The target is a copper ion binding protein from Gammaproteobacteria, possibly a single domain of it.

Target sequence: MQTTTLTVDGMHCQGCVQIVQNVIEQQTGVKGCSVSLADKQARIAHDAETVSSEALAQAVQDAGYAAAPA

The starting binder is a nanobody: EVQLVESGGGLVKPGGSLRLSCAASGFTFSIASMAWFRQAPGKEREFVSAITRGLVIDYVDSVKGRFTISRDNAKNSLYLQMNSLRAEDTAVYYCAARIYDRRTGSTSEYWGQGTLVTVSS

Folding the sequences together gives this model.
């Protein structure tokens, strides 16, 4: 079990937060995700052997948001 | 030049259906995350639905089960099938595109001009 924090840029409404959370939670191996609009961050609990931090960042990028490990 | 052109809006009675389309040009459609937003008179623009480049789909709770988003990358088009329409669905509906460019780390956001949907008796 690993916790990854991603910086996420470009979220400016709750719809943006909703889609970012959804794309993260759909990744196999994600146990939980909290997306903060105010902090511009996603905090993710995941099984690192199943899904890497880099893959989580890419999933957010595929939704159209800049994302990188904090 | 990027263009997003919405169509399919109109006047419809409660319980009716409309299908909105958004024709896209000026960018590689298949790499964009696409969305519909709406703005009712006197209100802020609100999220309706999105479909990502990875085909993850989401809806605001108030439209779940009634609206269906889809995209056709071969036709550079985004769609919204709206069923069981209600008065509260009355709004200008906007098509939006978001693109993340991994080479530069940049994001781009584009908006259409909107199409009016009126649900009234």
């Amino acid at each position: 079990m690993q916790t990854t924090t991603l910086t996420v840029d470009g979220m400016h409404c709750q719809g943006c937060v909703q889609i970012v959370q959804n794309v993260i939670e759909q990744q196999t191996g994600v146990k939980g995700c909290s997306v903060s609009l105010a902090d511009k961050q996603a905090r993710i609990a995941h099984d690192a052997e199943t899904v890497s931090s880099e893959a989580l960042a890419q999933a957010v990028q595929d939704a159209g948001y800049a994302a990188a490990p904090a | 030049e990027v263009q997003l052109v919405e169509s399919g809006g109109g006047l419809v009675k409660p319980g009716g259906s409309l299908r909105l389309s958004c024709a896209a040009s000026g960018f590689t459609f298949s790499i964009a995350s696409m969305a519909w937003f709406r703005q009712a008179p006197g209100k802020e623009r609100e999220f309706v639905s999105a479909i990502t480049r990875g085909l993850v789909i989401d809806y605001v709770d108030s439209v779940k089960g009634r609206f269906t988003i889809s995209r056709d990358n071969a036709k550079n088009s985004l769609y919204l099938q709206m069923n069981s329409l209600r008065a509260e669905d009355t709004a200008v509906y906007y098509c939006a595109a978001r693109i993340y460019d991994r080479r530069t780390g940049s994001t781009s956001e584009y908006w259409g001009q909107g199409t009016l949907v009126t649900v009234s008796s």

The site spans two target helices, one carrying Ile19, Asn22 and Val23, the other Asp62 and Ala63, plus neighbouring loops and strands. All structures and effects on binding here are a model's presumably reasonable guesses, not measurements.

Numbering is sequential along each chain, without an antibody scheme. Every swap is made in the binder, starting from the best design so far, called the reference.

## Step 1: Positions 54, 56 and 107

The swaps are glycine 54 to arginine, valine 56 to leucine and threonine 107 to serine. Gly54 has no steady contact, Val56 touches target Val23 and Gln26, and Thr107 meets target Tyr65 and Ala66. Would they tighten or loosen the grip?

Result: Tighten it, by prediction, making this the reference. Arg54 forms a salt bridge with target Asp62, Leu56 keeps both partners, and Ser107 keeps target Tyr65. The charge pair plausibly helps, but no swap is tested alone.

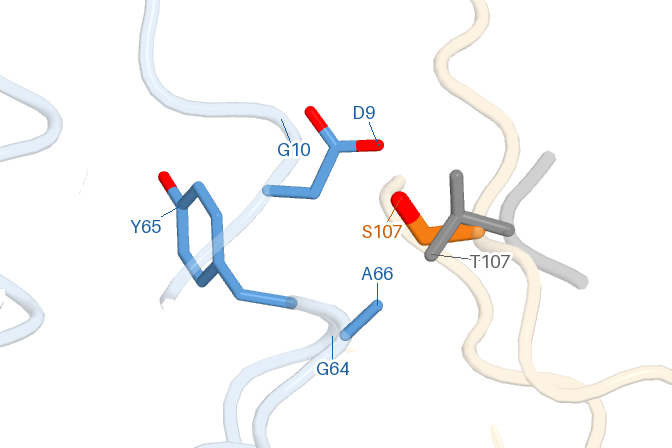
Threonine 107 to serine near target Tyr65 and Ala66, with the old side chain gray, the new orange and target residues blue. These views use one predicted model apiece and draw its polar contacts as dashes; the description keeps to bonds found in a majority of the models.

## Step 2: Position 100

Binder Tyr100 rests on target Gln61, Gly64 and Ala66. Is the tyrosine 100 to phenylalanine variant a tighter or looser binder than the reference?

Result: Neither; predicted affinity roughly matches the reference, which stays. Phenylalanine keeps the same partners, suggesting that the hydroxyl adds little.

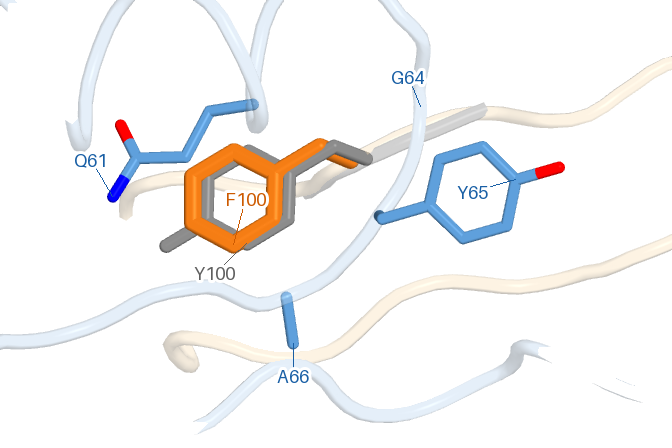
Tyrosine 100 to phenylalanine beside target Gln61, Gly64 and Ala66.

## Step 3: Position 53

Binder Arg53 lies against target Asp62. Is arginine 53 to tyrosine affinity-enhancing, affinity-reducing or affinity-neutral?

Result: Affinity-reducing, as modelled. Tyrosine keeps the contact and adds a hydrogen bond to that aspartate, which may not repay the loss of a positive charge beside it.

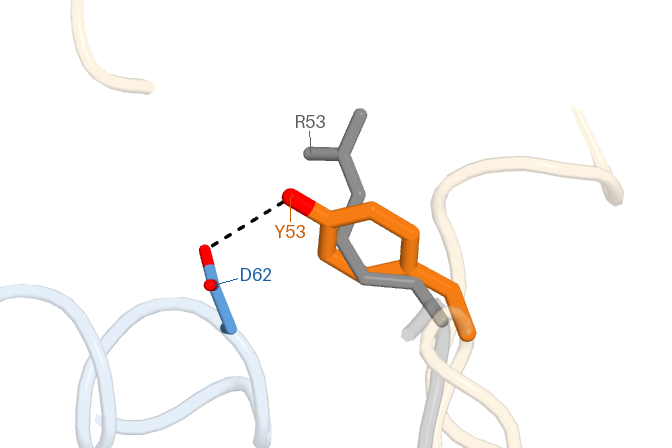
Arginine 53 to tyrosine beside target Asp62.

## Step 4: Positions 56, 105 and 107

The swaps are leucine 56 to tyrosine, glycine 105 to valine and serine 107 to glycine. Leu56 contacts target Val23 and Gln26, Gly105 grazes target Ala66, and Ser107 touches target Tyr65. True or false: binding weakens?

Result: True, it is predicted to weaken. Tyr56 loses target Val23, Gly107 loses target Tyr65, and Val105 remains peripheral. Either loss of packing could contribute.

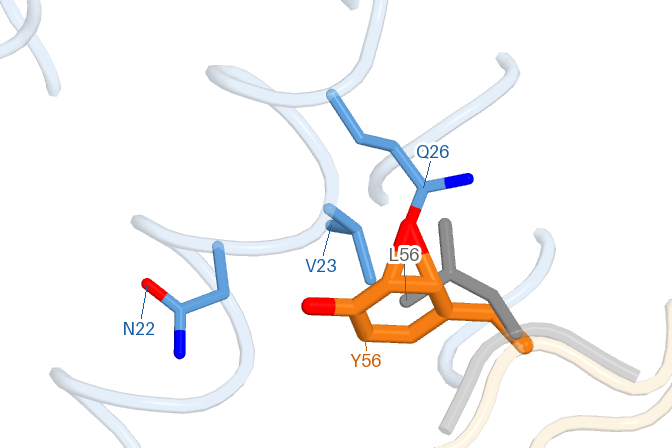
Leucine 56 to tyrosine near target Asn22, Val23 and Gln26.

## Step 5: Position 98

Binder Arg98 hydrogen-bonds to the backbone of target Gly10 and Gly64 and leans on target Tyr65. Gain, loss or no change from arginine 98 to histidine?

Result: A predicted loss. Histidine touches target Gly64 and hydrogen-bonds to target Tyr65, but both backbone bonds disappear, probably because it lacks arginine's reach.

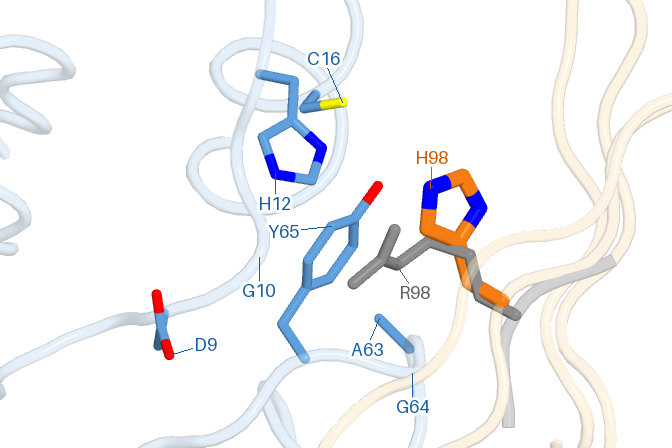
Arginine 98 to histidine among target Gly10, Gly64 and Tyr65.

## Step 6: Positions 56 and 107

Binder Leu56 sits against target Val23 and Gln26, and binder Ser107 against target Tyr65. Would leucine 56 to proline with serine 107 to glycine tighten or loosen the grip?

Result: Loosen it greatly, in the model. The contacts with target Val23 and Tyr65 vanish at these positions. Binder Arg53 also leaves target Asp62, and binder Asp58 loses its bond to target Gln18. Proline's constrained backbone may distort the CDR2 loop that carries both.

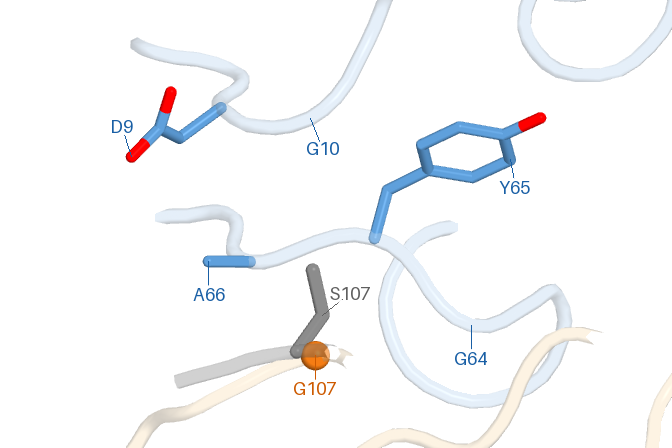
Serine 107 to glycine near target Gly64, Tyr65 and Ala66.

## Step 7: Positions 33 and 98

The swaps are serine 33 to glycine and arginine 98 to phenylalanine. Both old residues hydrogen-bond to the target backbone, serine at Ala63 and arginine at Gly10 and Gly64. Is this variant tighter or looser than the reference?

Result: Tighter, by prediction, and it becomes the reference. Those bonds go, but Phe98 packs against target Cys16, Gly64 and Tyr65. Binder Phe37 gains target Gly15 and Ile19, and binder Arg53 bonds backbone to backbone with target Asp62. A nonpolar ring and a smaller residue at 33 may together let the surfaces settle closer.

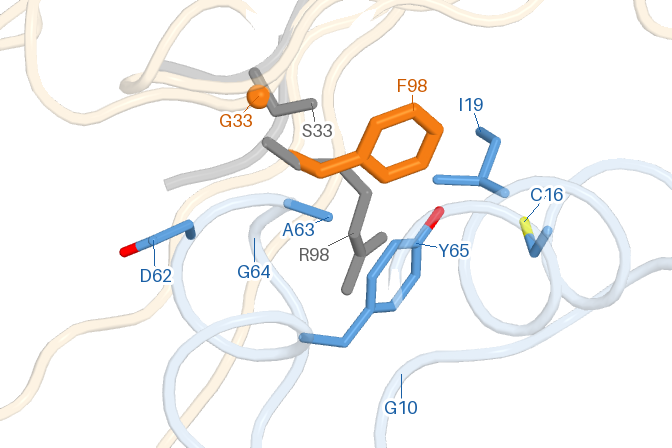
Arginine 98 to phenylalanine and serine 33 to glycine near target Cys16, Ala63 and Tyr65.

## Step 8: Positions 98, 107 and 109

The swaps are phenylalanine 98 to tyrosine, serine 107 to aspartate and glutamate 109 to tyrosine. Phe98 touches target Cys16, Gly64 and Tyr65, while Ser107 now hydrogen-bonds to the backbone of target Asp9, and Glu109 to target His12. Is the set affinity-enhancing, affinity-reducing or affinity-neutral?

Result: Strongly affinity-reducing, as computed. No reliable binding arrangement emerges, so contacts cannot explain the drop. Burying a hydroxyl or placing an acid near target Asp9 might be costly.

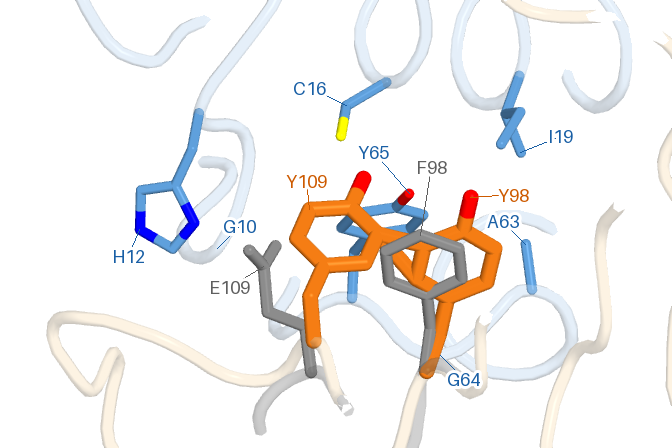
Phenylalanine 98 to tyrosine and glutamate 109 to tyrosine, laid onto the earlier design's pose near target His12, Cys16 and Tyr65.

## Step 9: Positions 35 and 56

Binder Ala35 just brushes target Ile19, and binder Leu56 meets target Val23 and Gln26. True or false: alanine 35 to tyrosine with leucine 56 to alanine makes a weaker binder?

Result: True, far weaker by prediction. Tyr35 gains packing and hydrogen-bonds to target Ala63 and Tyr65, but binder Phe37 and Phe47 both lose target Ile19, and Ala56 hardly reaches its partners. The new ring may wedge the surfaces apart while the shortened side chain leaves a gap.

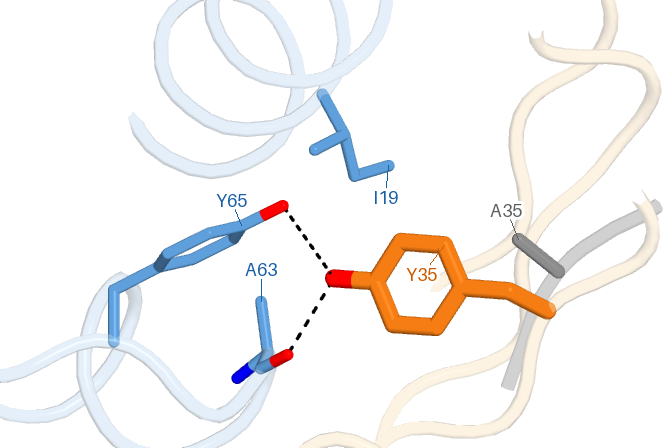
Alanine 35 to tyrosine among target Ile19, Ala63 and Tyr65.

## Step 10: Positions 52, 58 and 98

The swaps are threonine 52 to alanine, aspartate 58 to isoleucine and phenylalanine 98 to tryptophan. Thr52 touches target Asp62 and Ala63, Asp58 hydrogen-bonds to target Gln18 and Asn22, and Phe98 meets target Cys16, Gly64 and Tyr65. Gain, loss or no change?

Result: A large predicted loss. Ile58 and Trp98 both reach target Ile19, but Ala52 loses target Asp62, and the binder's CDR3 loop gives up a bond to target Asp9 and packing on target His12. Tryptophan's bulk may shift that loop, though the three effects cannot be separated.

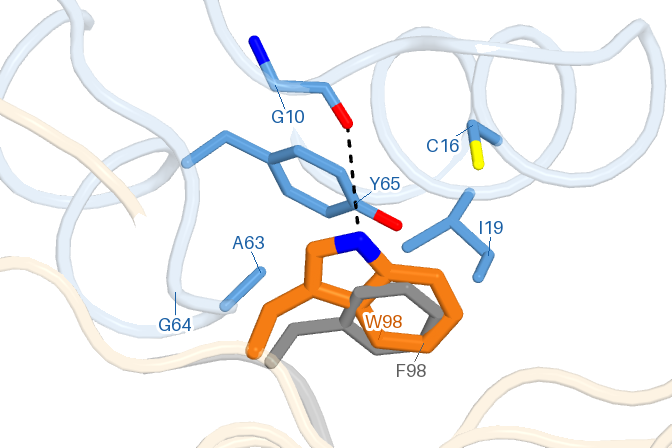
Phenylalanine 98 to tryptophan among target Cys16, Ile19, Gly64 and Tyr65.

## Step 11: Positions 58, 98 and 100

The swaps are aspartate 58 to tyrosine, phenylalanine 98 to glutamate and tyrosine 100 to tryptophan. Asp58 bonds to target Gln18 and Asn22, and both old rings cover target Gly64 and Tyr65. Would the grip tighten or loosen?

Result: It is expected to loosen sharply, and the model cannot place the binder with confidence. A charge in a largely nonpolar spot and two bulkier residues are all possible causes.

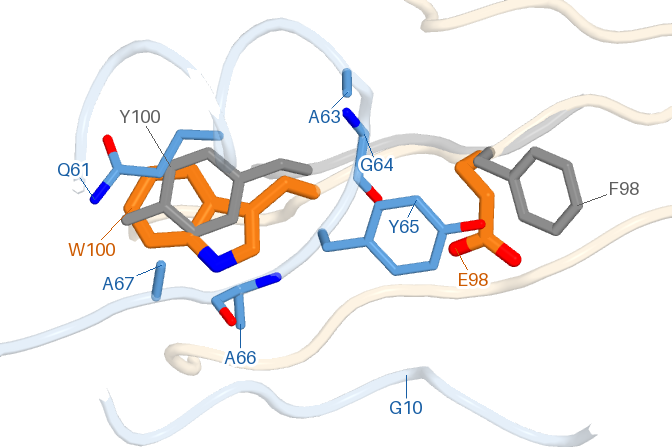
Phenylalanine 98 to glutamate and tyrosine 100 to tryptophan near target Gln61, Gly64 and Tyr65.

## Step 12: Position 52

Binder Thr52 nestles against target Asp62 and Ala63. Is the threonine 52 to tryptophan variant tighter or looser than the reference?

Result: Far looser, as modelled, with no trustworthy contacts to inspect. This swap stands alone, and the likely reason is too little room for a double ring.

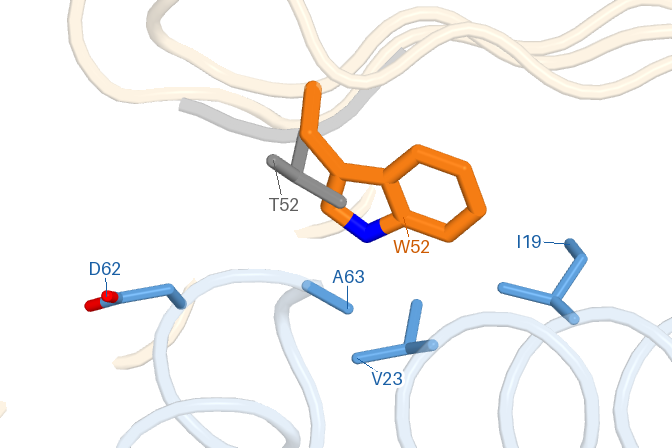
Threonine 52 to tryptophan near target Ile19, Val23, Asp62 and Ala63.

## Step 13: Positions 98, 100 and 107

The swaps are phenylalanine 98 to isoleucine, tyrosine 100 to isoleucine and serine 107 to leucine. All three old residues touch target Tyr65, and the serine also bonds to target Asp9. Is the set affinity-enhancing, affinity-reducing or affinity-neutral?

Result: Strongly affinity-reducing, by prediction. The binder's placement is uncertain, so the cause is too. Branched side chains may substitute poorly for flat rings over this target loop.

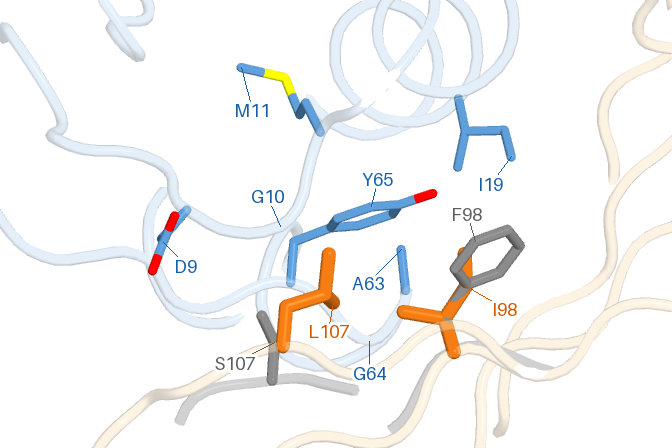
Serine 107 to leucine and phenylalanine 98 to isoleucine, laid onto the earlier design's pose near target Asp9, Gly64 and Tyr65.

## Step 14: Position 58

Binder Asp58 hydrogen-bonds to target Gln18 and Asn22. True or false: aspartate 58 to valine makes a weaker binder?

Result: False, predicted binding strengthens, and this becomes the reference. Valine packs against target Asn22, Val23 and Gln26, although the aspartate's bonds go, as does the bond from binder Ser107 to target Asp9. A compact nonpolar group probably costs less to bury than a charge. Isoleucine and tyrosine fare badly here, but only alongside other swaps.

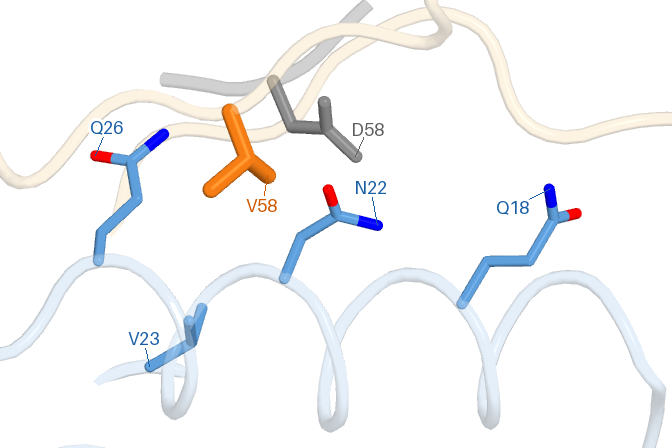
Aspartate 58 to valine beside target Gln18, Asn22, Val23 and Gln26.

## Step 15: Positions 33, 56 and 98

The swaps are glycine 33 to tyrosine, leucine 56 to phenylalanine and phenylalanine 98 to isoleucine. Gly33 skims target Asp62 and Ala63, Leu56 touches target Val23, and Phe98 meets target Cys16, Gly64 and Tyr65. Gain, loss or no change?

Result: A large computed loss, without a dependable structure to explain it. Crowding at 33 or 56 and the missing ring at 98 could each contribute.

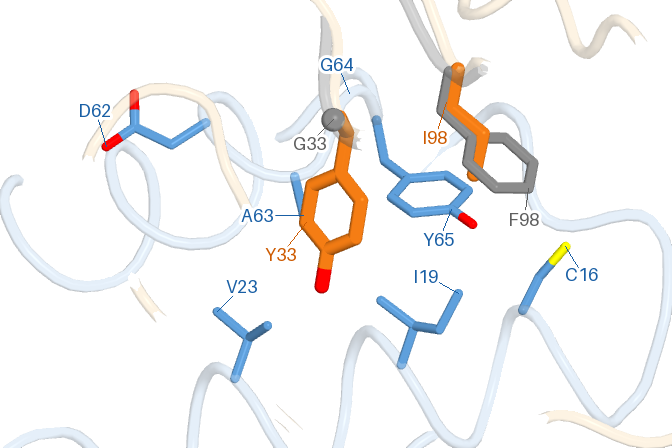
Phenylalanine 98 to isoleucine and glycine 33 to tyrosine, laid onto the earlier design's pose near target Cys16, Ala63 and Tyr65.

## Step 16: Position 50

Binder Ala50 rests on target Ile19. Would alanine 50 to aspartate tighten or loosen the grip?

Result: Loosen it, in the model, even though binder Ser107 regains its bond to target Asp9. Asp50 still presses against target Ile19, where its charge probably sheds water without finding a polar partner.

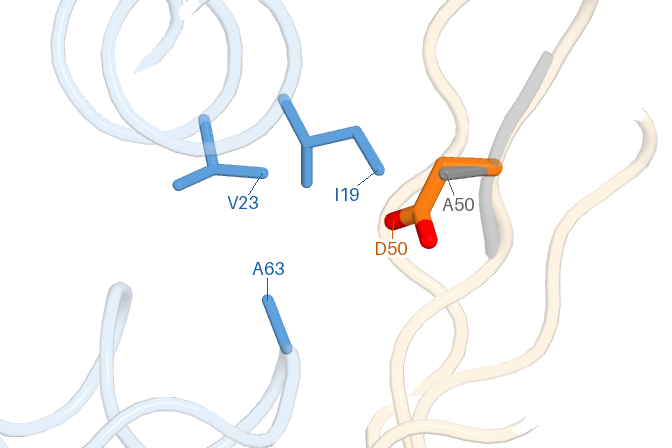
Alanine 50 to aspartate near target Ile19, Val23 and Ala63.

## Step 17: Positions 98 and 107

The swaps are phenylalanine 98 to alanine and serine 107 to threonine. Phe98 contacts target Cys16, Gly64 and Tyr65, while Ser107 now only grazes the target. Is this variant tighter or looser than the reference?

Result: Looser, by prediction. Thr107 adds packing and hydrogen bonds to the backbone of target Gly64 and Ala66, but Ala98 no longer reaches target Cys16. Losing the ring may outweigh those additions.

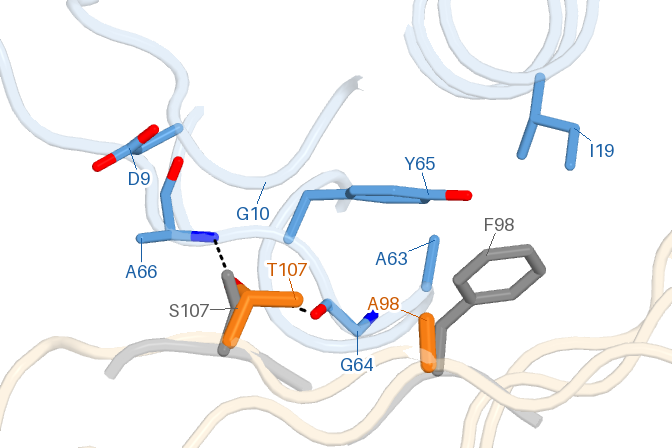
Serine 107 to threonine and phenylalanine 98 to alanine near target Gly10, Gly64, Tyr65 and Ala66.

## What this target wants

The best design comes from step 14 and is predicted to bind far better than the start, with a confidently modelled interface. It carries Arg54, Leu56 and Ser107 from step 1, Gly33 and Phe98 from step 7, and Val58.

Final sequence: EVQLVESGGGLVKPGGSLRLSCAASGFTFSIAGMAWFRQAPGKEREFVSAITRRLLIVYVDSVKGRFTISRDNAKNSLYLQMNSLRAEDTAVYYCAAFIYDRRTGSSSEYWGQGTLVTVSS

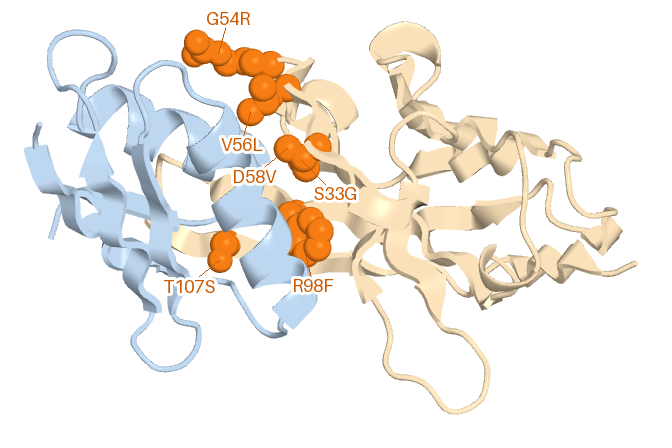
The final complex, with the target pale blue, the binder pale orange and side chains that differ from the start as orange spheres.

The predictions favor nonpolar cover along one target helix: binder Phe37, Phe47 and Ala50 around target Ile19, and binder Leu56 and Val58 on target Val23. Beside target Asp62 they favor positive charge, supplied by binder Arg53 and Arg54. Over target Gly64 and Tyr65 they favor flat rings, with phenylalanine at binder position 98 and either tyrosine or phenylalanine at 100. Binder Glu109 adds a hydrogen bond to target His12.

They disfavor bulk at binder position 52 and an acid at 50. Large rings at 33 or 35, proline or alanine at 56, and replacements for Phe98 also look risky, though that evidence comes from combined swaps. Overall, the predictions favor close fit and well-placed charge over extra hydrogen bonds.